User: The target is a HicB-like antitoxin domain-containing protein from Lactobacillales.

Target sequence: MVIYYAVFNFAEDGINVVFPDLDNAATFGENMHEALYMAKDLLAGWLINAEDEKEAFPVPSDHLSIPVAPEDLLIPIEIDLAFYRKKFNSKPIKKTLTIPSYLNDLGNEAKINFSATLTEALKEKLEV

Starting nanobody, numbered sequentially along the chain: EVQLVESGGGLVQAGGSLRLSCVASGIIIDDDHLAWYRQPPGNERDWVATIYEDRTGYADSVKGRFTVSRDNAKNTLYLQMNSLEPEDTATYYCWDLRNRIWGQGTLVTVSS

Structure prediction before any mutation:
Amino acid sequence: MVIYYAVFNFAEDGINVVFPDLDNAATFGENMHEALYMAKDLLAGWLINAEDEKEAFPVPSDHLSIPVAPEDLLIPIEIDLAFYRKKFNSKPIKKTLTIPSYLNDLGNEAKINFSATLTEALKEKLEV
Amino acid sequence: EVQLVESGGGLVQAGGSLRLSCVASGIIIDDDHLAWYRQPPGNERDWVATIYEDRTGYADSVKGRFTVSRDNAKNTLYLQMNSLEPEDTATYYCWDLRNRIWGQGTLVTVSS
């Protein structure tokens, strides 16, 4: 588990997220839930790449050393790198399932990508 | 070899428009956090915009004027800059955040 602080800046249409320790790498979200998701994804990608390139991780700043505007929040972002390595390197697998025939017929008519739909539903349910 | 190459910078009058391109080679950019940053003369690099999948976010200073997009078939990231102001003068860099790779930068100068 690793922790880096991110600055959350609240804008009219969402939240901007900046990691001072990651060369000011920035992401965003339309609400807190998405901002946290995007922050974890960005942090994980950065650190995994650094590890793969055999580079040292940036030294995490403590909360006292990061300047934060009065309207901003300083949020500790904690991630499990082992989990994110699995998530980022995951190969598609086949899984045989059954669904009601009327949903199969309607889905085919609407040209639904069943695999993509299932994947998105699982991510939402597992909060990943 | 992984490379990002920016282009499209130049001199433009205030109120004008420019479109920057960032062509990636040696890597597919379709699922990464991709960003535009700018470095004004004598200052630190500032975030401009980020795109991830079909979602985009912008710094307050450019919101409504700049649009980030990508064309996965051409492996290219774009920044459409409208209503340019002298304060937008900077070297603009594209950045693949997960791979931590910068382009060489393209200079944009906005004159009054």
């Amino acid at each position: 588990m690793v922790i880096y602080y991110a600055v959350f800046n609240f804008a009219e249409d969402g939240i901007n997220v900046v990691f001072p320790d990651l060369d000011n790498a920035a992401t965003f979200g339309e609400n807190m839930h998405e901002a946290l998701y995007m922050a974890k994804d960005l942090l994980a990608g950065w650190l995994i790449n650094a590890e793969d390139e055999k580079e040292a991780f940036p030294v995490p700043s403590d909360h006292l050393s990061i300047p934060v505007a009065p309207e901003d929040l300083l949020i500790p972002i904690e991630i499990d790198l082992a989990f994110y390595r699995k998530k980022f390197n995951s190969k598609p697998i086949k899984k045989t399932l059954t669904i009601p025939s009327y949903l199969n017929d309607l889905g085919n008519e609407a040209k639904i990508n069943f695999s993509a739909t299932l994947t998105e539903a699982l991510k939402e349910k597992l909060e990943v | 070899e992984v490379q990002l190459v920016e282009s499209g910078g130049g001199l433009v009058q205030a109120g004008g428009s420019l479109r920057l391109s960032c062509v990636a080679s040696g890597i597919i950019i379709d699922d990464d956090h991709l960003a535009w940053y700018r470095q004004p003369p004598g200052n630190e690099r500032d975030w401009v915009a980020t795109i991830y999948e079909d979602r985009t976010g912008y710094a307050d200073s450019v919101k409504g004027r700049f649009t980030v997009s990508r064309d996965n078939a051409k492996n290219t990231l774009y920044l459409q800059m409208n209503s340019l102001e002298p304060e937008d003068t900077a070297t603009y860099y594209c950045w693949d955040l997960r791979n931590r790779i910068w382009g060489q930068g393209t200079l944009v100068t906005v004159s009054s």

Advisor: All structures and effects on binding here are a model's predictions, not measurements.

User: The first mutation is L to I at position 97, in the binder's CDR3, where leucine rests against target A25 and L42. Would this candidate be predicted to bind more strongly or more weakly?

Advisor: More strongly, it seems, and it becomes the parent sequence. Isoleucine keeps L42 but leaves A25, while binder H33 loses touch with target D41. The contacts don't explain the gain, though branching nearer the backbone may suit this hydrophobic spot.

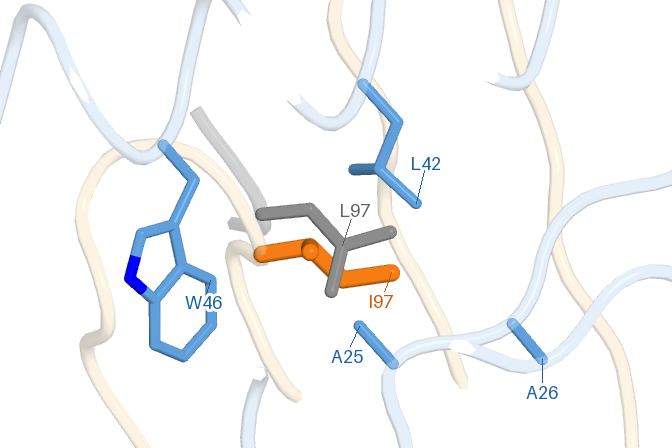
L to I at position 97 beside target A25, A26, L42 and W46, with the old side chain gray, the new one orange and the target's residues blue. These views use one predicted model apiece and draw its polar contacts as dashes; the text counts only contacts that most of the models share.

User: Binder G57, in CDR2, only grazes target F28. Is G to L at position 57 bad news for predicted binding?

Advisor: Yes, very bad news, so the parent sequence stays. Leucine reaches target N16 and F28, but the binder shifts, and its Y37 loses a hydrogen bond to the backbone of target A26. There is probably too little room for this side chain.

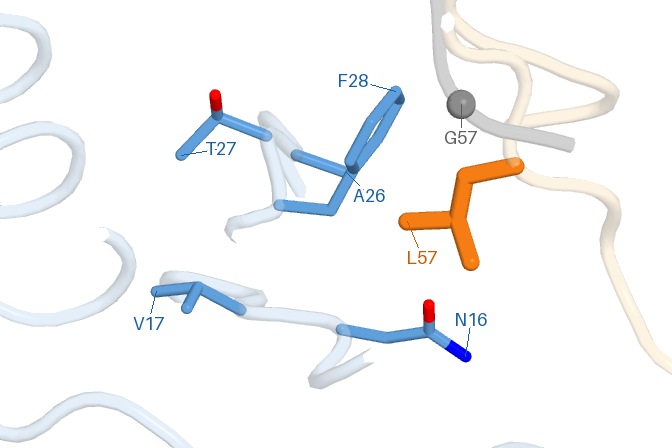
G to L at position 57, with target N16, A26 and F28.

User: In CDR1, binder H33 hydrogen-bonds to target T27 and leans on L42. Say what H to L at position 33 does to the modelled interaction.

Advisor: It loosens it, and the mutation is dropped. Leucine still meets L42 but cannot bond to T27, and binder W95 and R98 lose contact with target D23 and F88, respectively. The site seems to need a polar group as well as bulk.

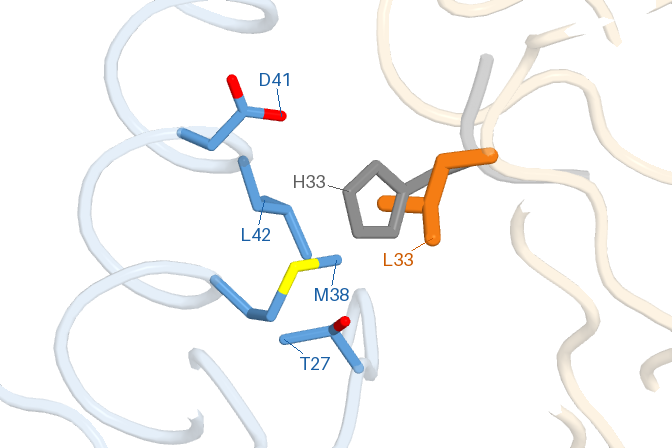
H to L at position 33, with target T27, M38, D41 and L42.

User: Binder R98, in CDR3, forms a salt bridge with target D41, bonds to its backbone and touches G45 and F88. Assume R to K at position 98 is introduced. Is binding predicted to drop?

Advisor: No, it's predicted to rise, and this candidate becomes the parent sequence. Lysine keeps both links to D41 and gives up F88, lying along target D41, L42 and G45. Its slimmer chain may fit the helix better while supplying the same charge.

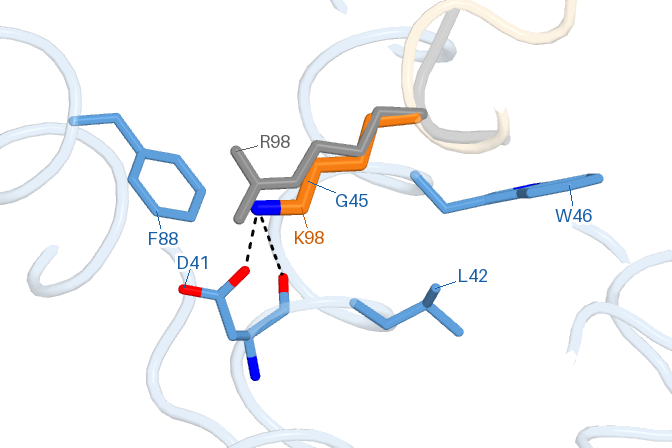
R to K at position 98, with target D41, L42, G45 and F88.

User: Take H to P at position 33, replacing the histidine that meets target T27 and L42. Is that a stronger or a weaker candidate in the predictions?

Advisor: Much weaker, and it is discarded. The model finds no reliable way to place the binder. Proline cannot make the T27 hydrogen bond, and its ring may also distort the backbone at the end of CDR1.

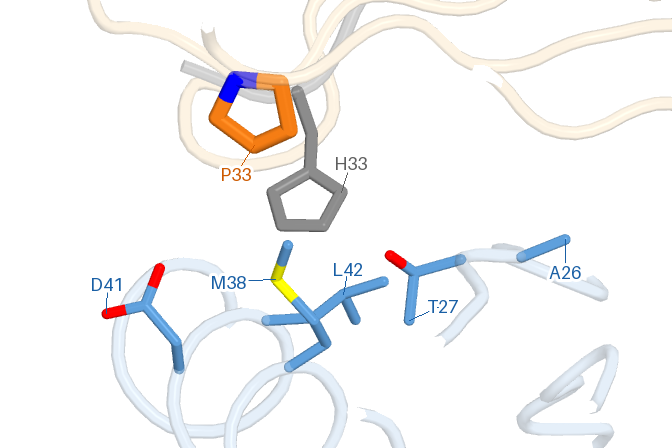
H to P at position 33, with target T27, D41 and L42.

User: Binder K98 pairs with target D41 and lies against L42 and G45. Does K to D at position 98 spell trouble for computed binding?

Advisor: Yes, serious trouble, so lysine stays. Aspartate merely brushes target G45 and N49, and the salt bridge is gone. A short, negative side chain probably can neither follow the helix nor approach the negative D41.

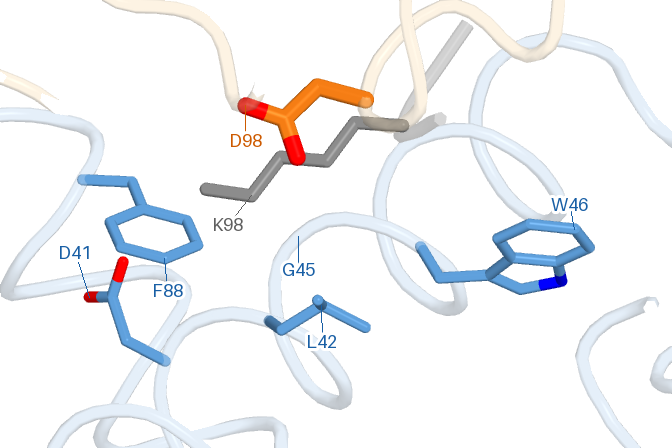
K to D at position 98, with target D41, L42 and G45.

User: Binder D32, in CDR1, sits close to target D41, which has the same charge. What does D to V at position 32 do to the predicted interaction?

Advisor: It loosens it greatly, and aspartate is kept. Valine makes no lasting contact with the target, and binder H33, T50 and W95 each lose an interaction. Removing a like charge should help on electrostatics alone, so aspartate may have another job, such as shaping the loop.

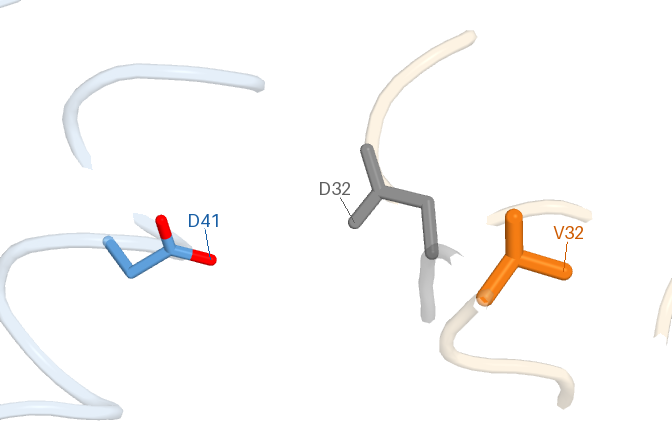
D to V at position 32, with target D41.

User: In CDR2, binder T50 hydrogen-bonds to the backbone of target A26 and touches F28. With T to W at position 50, is binding expected to fall?

Advisor: Yes, it's expected to fall sharply, so the parent sequence is unchanged. Tryptophan bonds to target T27 and contacts F28 and M38, but binder R55 comes off target F28 and binder I97 off target W46. The large ring probably wins its own contacts by displacing others.

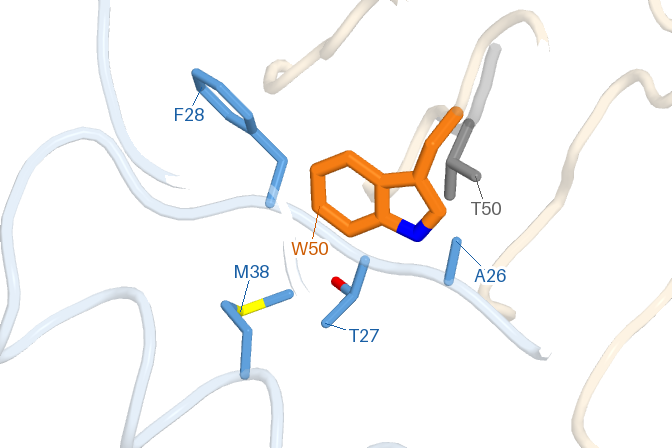
T to W at position 50, with target A26, T27, F28 and M38.

User: Binder I97 now sits against target L42 and W46. Would I to V at position 97 give stronger or weaker predicted binding?

Advisor: Far weaker, so isoleucine remains. Valine holds L42 but misses W46, and binder T50 and R55 both lose target F28. Valine branches like isoleucine but is a carbon smaller, which suggests the site needs to be filled as well as matched in shape.

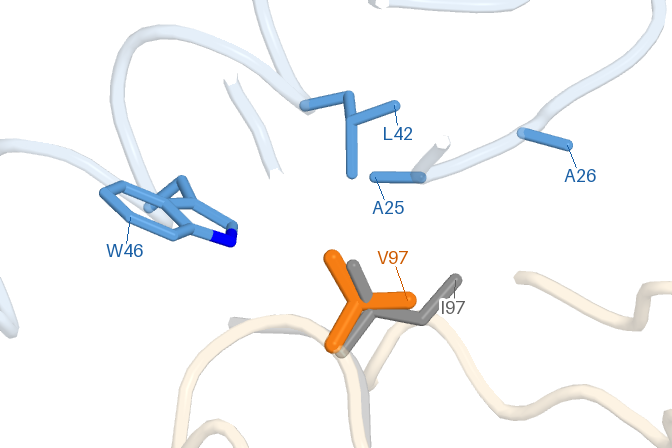
I to V at position 97, with target A25, L42 and W46.

User: Binder R55, in CDR2, lies on target F28 and forms a salt bridge with E34. Is R to Q at position 55 bad news for modelled binding?

Advisor: No, neither good nor bad, and the parent sequence keeps arginine. Glutamine still lies on F28 and reaches E34 with a hydrogen bond. A long polar side chain appears sufficient, with or without the charge.

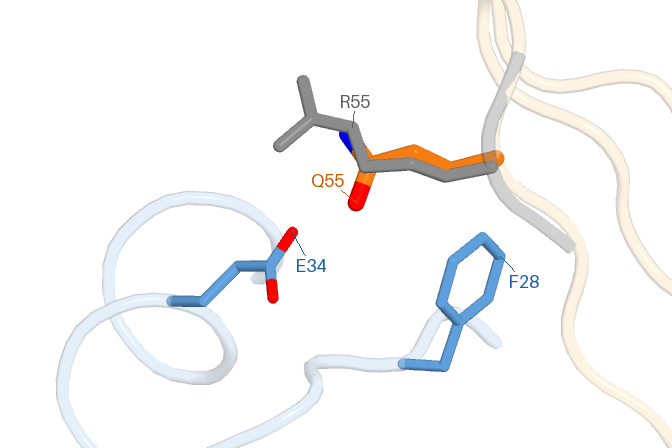
R to Q at position 55, with target F28 and E34.

User: Nearby in CDR2, binder Y52 touches target M38. Say what Y to F at position 52 does to the interaction.

Advisor: Nothing notable; the interaction is predicted to hold, and tyrosine stays. Phenylalanine keeps M38 and also touches target D41, while binder Y37 loses some contact with target N24. The hydroxyl seems dispensable in this parent sequence, as either ring can cover the methionine.

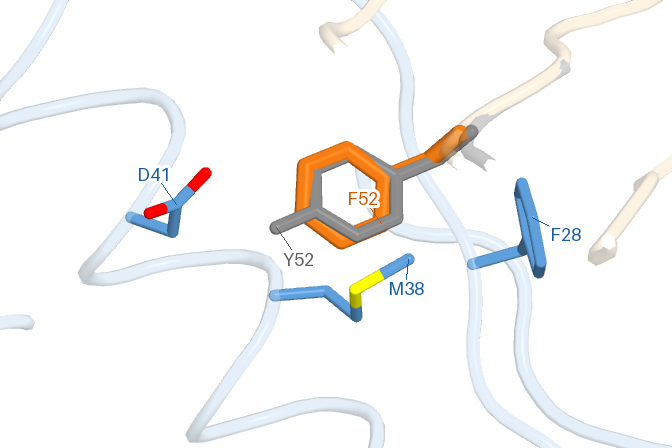
Y to F at position 52, with target F28, M38 and D41.

User: Assume T to Q at position 50, replacing the threonine that contacts target F28 and the A26 backbone. Is binding predicted to drop?

Advisor: Yes, steeply, and the mutation is set aside. No dependable arrangement of the complex emerges. Glutamine can form hydrogen bonds too, but it is probably too long and flexible to sit closely against the target's strand.

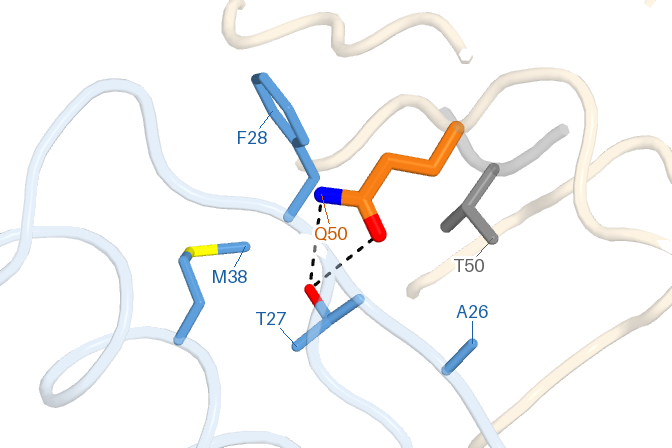
T to Q at position 50, with target A26, T27 and F28.

User: Consider H to S at position 33, where histidine bonds to target T27 and rests on L42. Do the predictions make this a stronger or a weaker binder?

Advisor: A much weaker one, so histidine stays. Serine has no consistent contact with the target. Binder T50 also loses its bond to target A26, and binder I97 loses target W46. Polarity alone seems inadequate without the length to reach across.

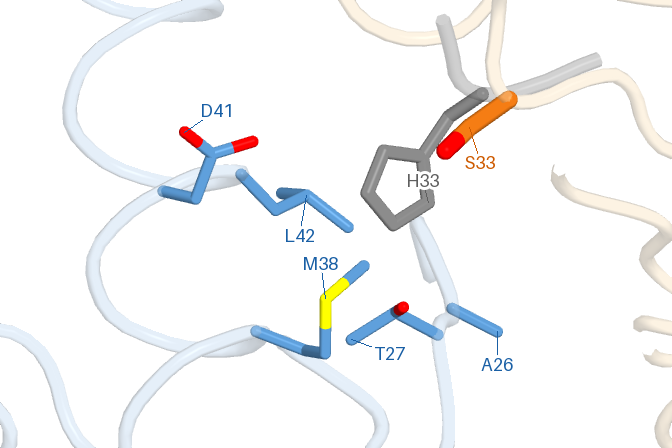
H to S at position 33, with target A26, T27 and L42.

User: Is G to N at position 57, where glycine scarcely meets target F28, bad for expected binding?

Advisor: Yes, it's bad, and glycine is retained. Asparagine bonds to target N16 and touches F28, but binder T50 loses its bond to target A26, and binder W95 and I97 both leave target W46. As with leucine, a side chain here seems to unsettle more than it adds.

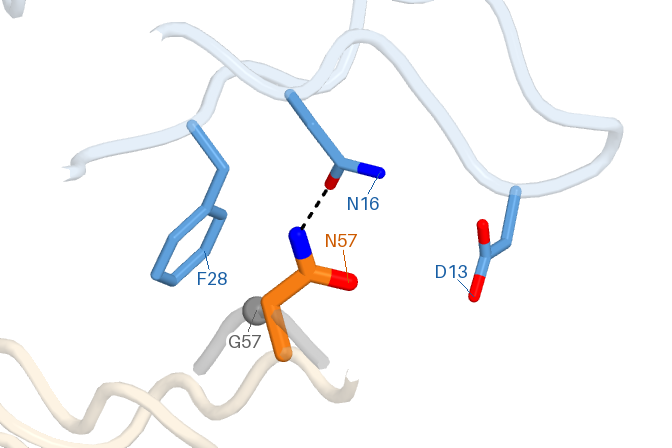
G to N at position 57, with target D13, N16 and F28.

User: Binder D32 still sits near the like-charged target D41. What does D to R at position 32 do to the computed interaction?

Advisor: It loosens it considerably, so the parent sequence stands. Despite its opposite charge, arginine settles on neither D41 nor any other target residue. Binder Y37 loses its hold on target N24, and binder W95 on target D23. Together with valine, this hints at a structural role for aspartate, though the contacts don't establish one.

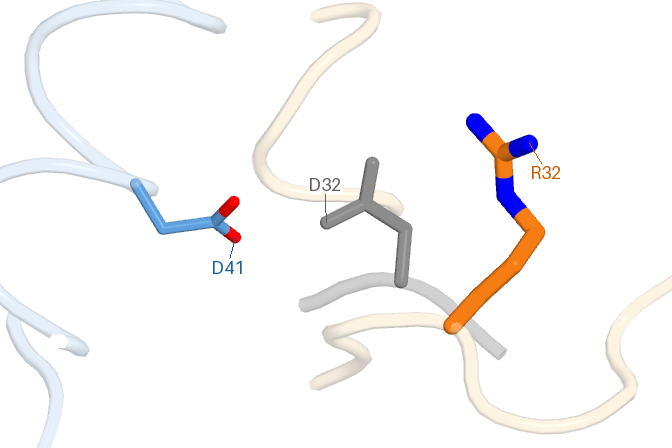
D to R at position 32, with target D41.

User: Suppose H to G at position 33 removes the side chain that meets target T27 and L42. Is binding expected to drop?

Advisor: Yes, by a lot, and the candidate is dropped. The model cannot dock it with any confidence. Glycine offers neither the hydrogen bond nor the bulk. Leucine, which keeps the bulk, does the least harm at this position, so both probably matter.

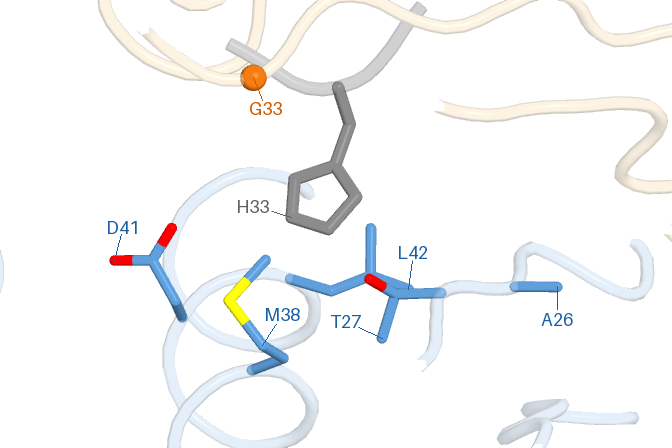
H to G at position 33, with target T27, M38 and L42.

User: Binder T50 has its hydrogen bond to the target's A26 backbone and its contact with F28. Would T to I at position 50 make a stronger or a weaker candidate?

Advisor: Stronger, the predictions suggest, and it becomes the parent sequence. Isoleucine gives up that bond but lies along target A26, T27 and F28. Binder Y52 gains contact with F28 and a bond to its backbone, and the backbone of binder R45 bonds to target N24. In exchange, binder W95 and I97 leave target W46, and binder K98 loses its bond to the D41 backbone. Isoleucine keeps threonine's branching and adds nonpolar surface, which probably seats the strand more snugly.

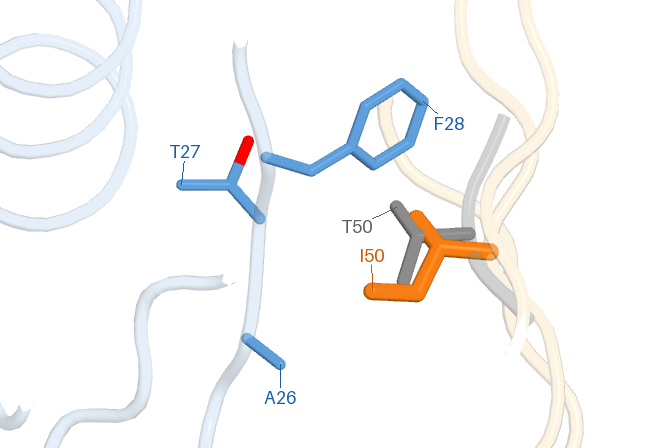
T to I at position 50, with target A26, T27 and F28.

User: In this parent sequence, binder I97 touches target A25 and L42. Is I to K at position 97 bad news for predicted binding?

Advisor: Yes, very much so, and isoleucine stays. The model gives no trustworthy placement for the binder. Lysine suits neighboring position 98, where it has a charged partner, but here its charge would probably be buried against hydrophobic side chains.

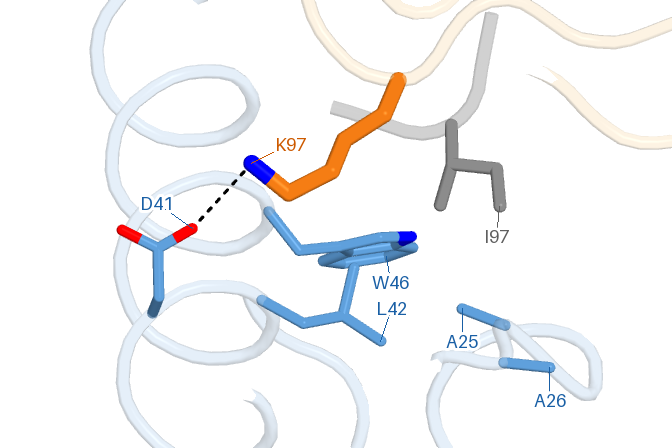
I to K at position 97, with target A25, L42 and W46.

User: Binder I50 lies along target A26, T27 and F28. Say what I to R at position 50 does to the modelled interaction.

Advisor: It loosens it severely, so the mutation is not kept. Arginine touches T27 and F28 but not A26, and binder Y52 loses both its links to F28. Like tryptophan and glutamine, it probably extends too far for a site suited to compact, branched side chains.

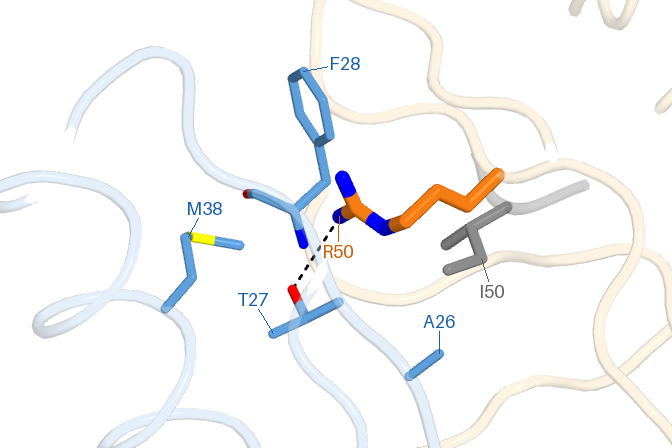
I to R at position 50, with target A26, T27, F28 and M38.

User: Which design is best overall?

Advisor: The one combining T to I at position 50, L to I at position 97 and R to K at position 98. It is predicted to bind far better than the starting nanobody, with a confidently modelled interface.

Final sequence: EVQLVESGGGLVQAGGSLRLSCVASGIIIDDDHLAWYRQPPGNERDWVAIIYEDRTGYADSVKGRFTVSRDNAKNTLYLQMNSLEPEDTATYYCWDIKNRIWGQGTLVTVSS

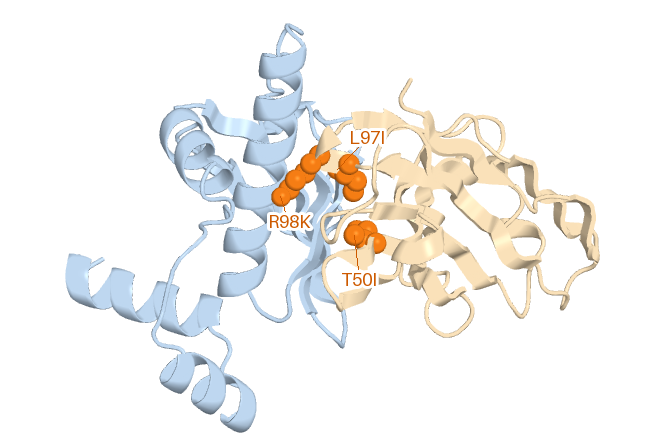
The whole final complex, with the target pale blue, the binder pale orange and the side chains that differ from the start as orange spheres.

User: What does this target want from a binder?

Advisor: The predictions favor a close fit to the target's strand from N24 to F28 and its helical surface from M38 to A50. Against the strand, they favor isoleucine at binder position 50 and histidine at 33, which both bonds to target T27 and covers L42. Toward the helix, they favor isoleucine at binder position 97 for target L42, and lysine at 98 for target D41. Binder position 52 accepts either tyrosine or phenylalanine against target M38, and 55 either arginine or glutamine toward target E34.

Binder Y37, R45, W47, K63, W95 and R100 also contribute to the modelled interface, with K63 and R100 pairing with target D13 and E55, but no candidate tests them.

The predictions favor keeping binder G57 and D32, even though neither makes an obviously helpful contact. They disfavor long or oversized side chains at binder position 50, a smaller or charged one at 97, a negative charge at 98, and small residues or proline at 33. Throughout, a new contact appears useful only if the rest of the interface stays well seated.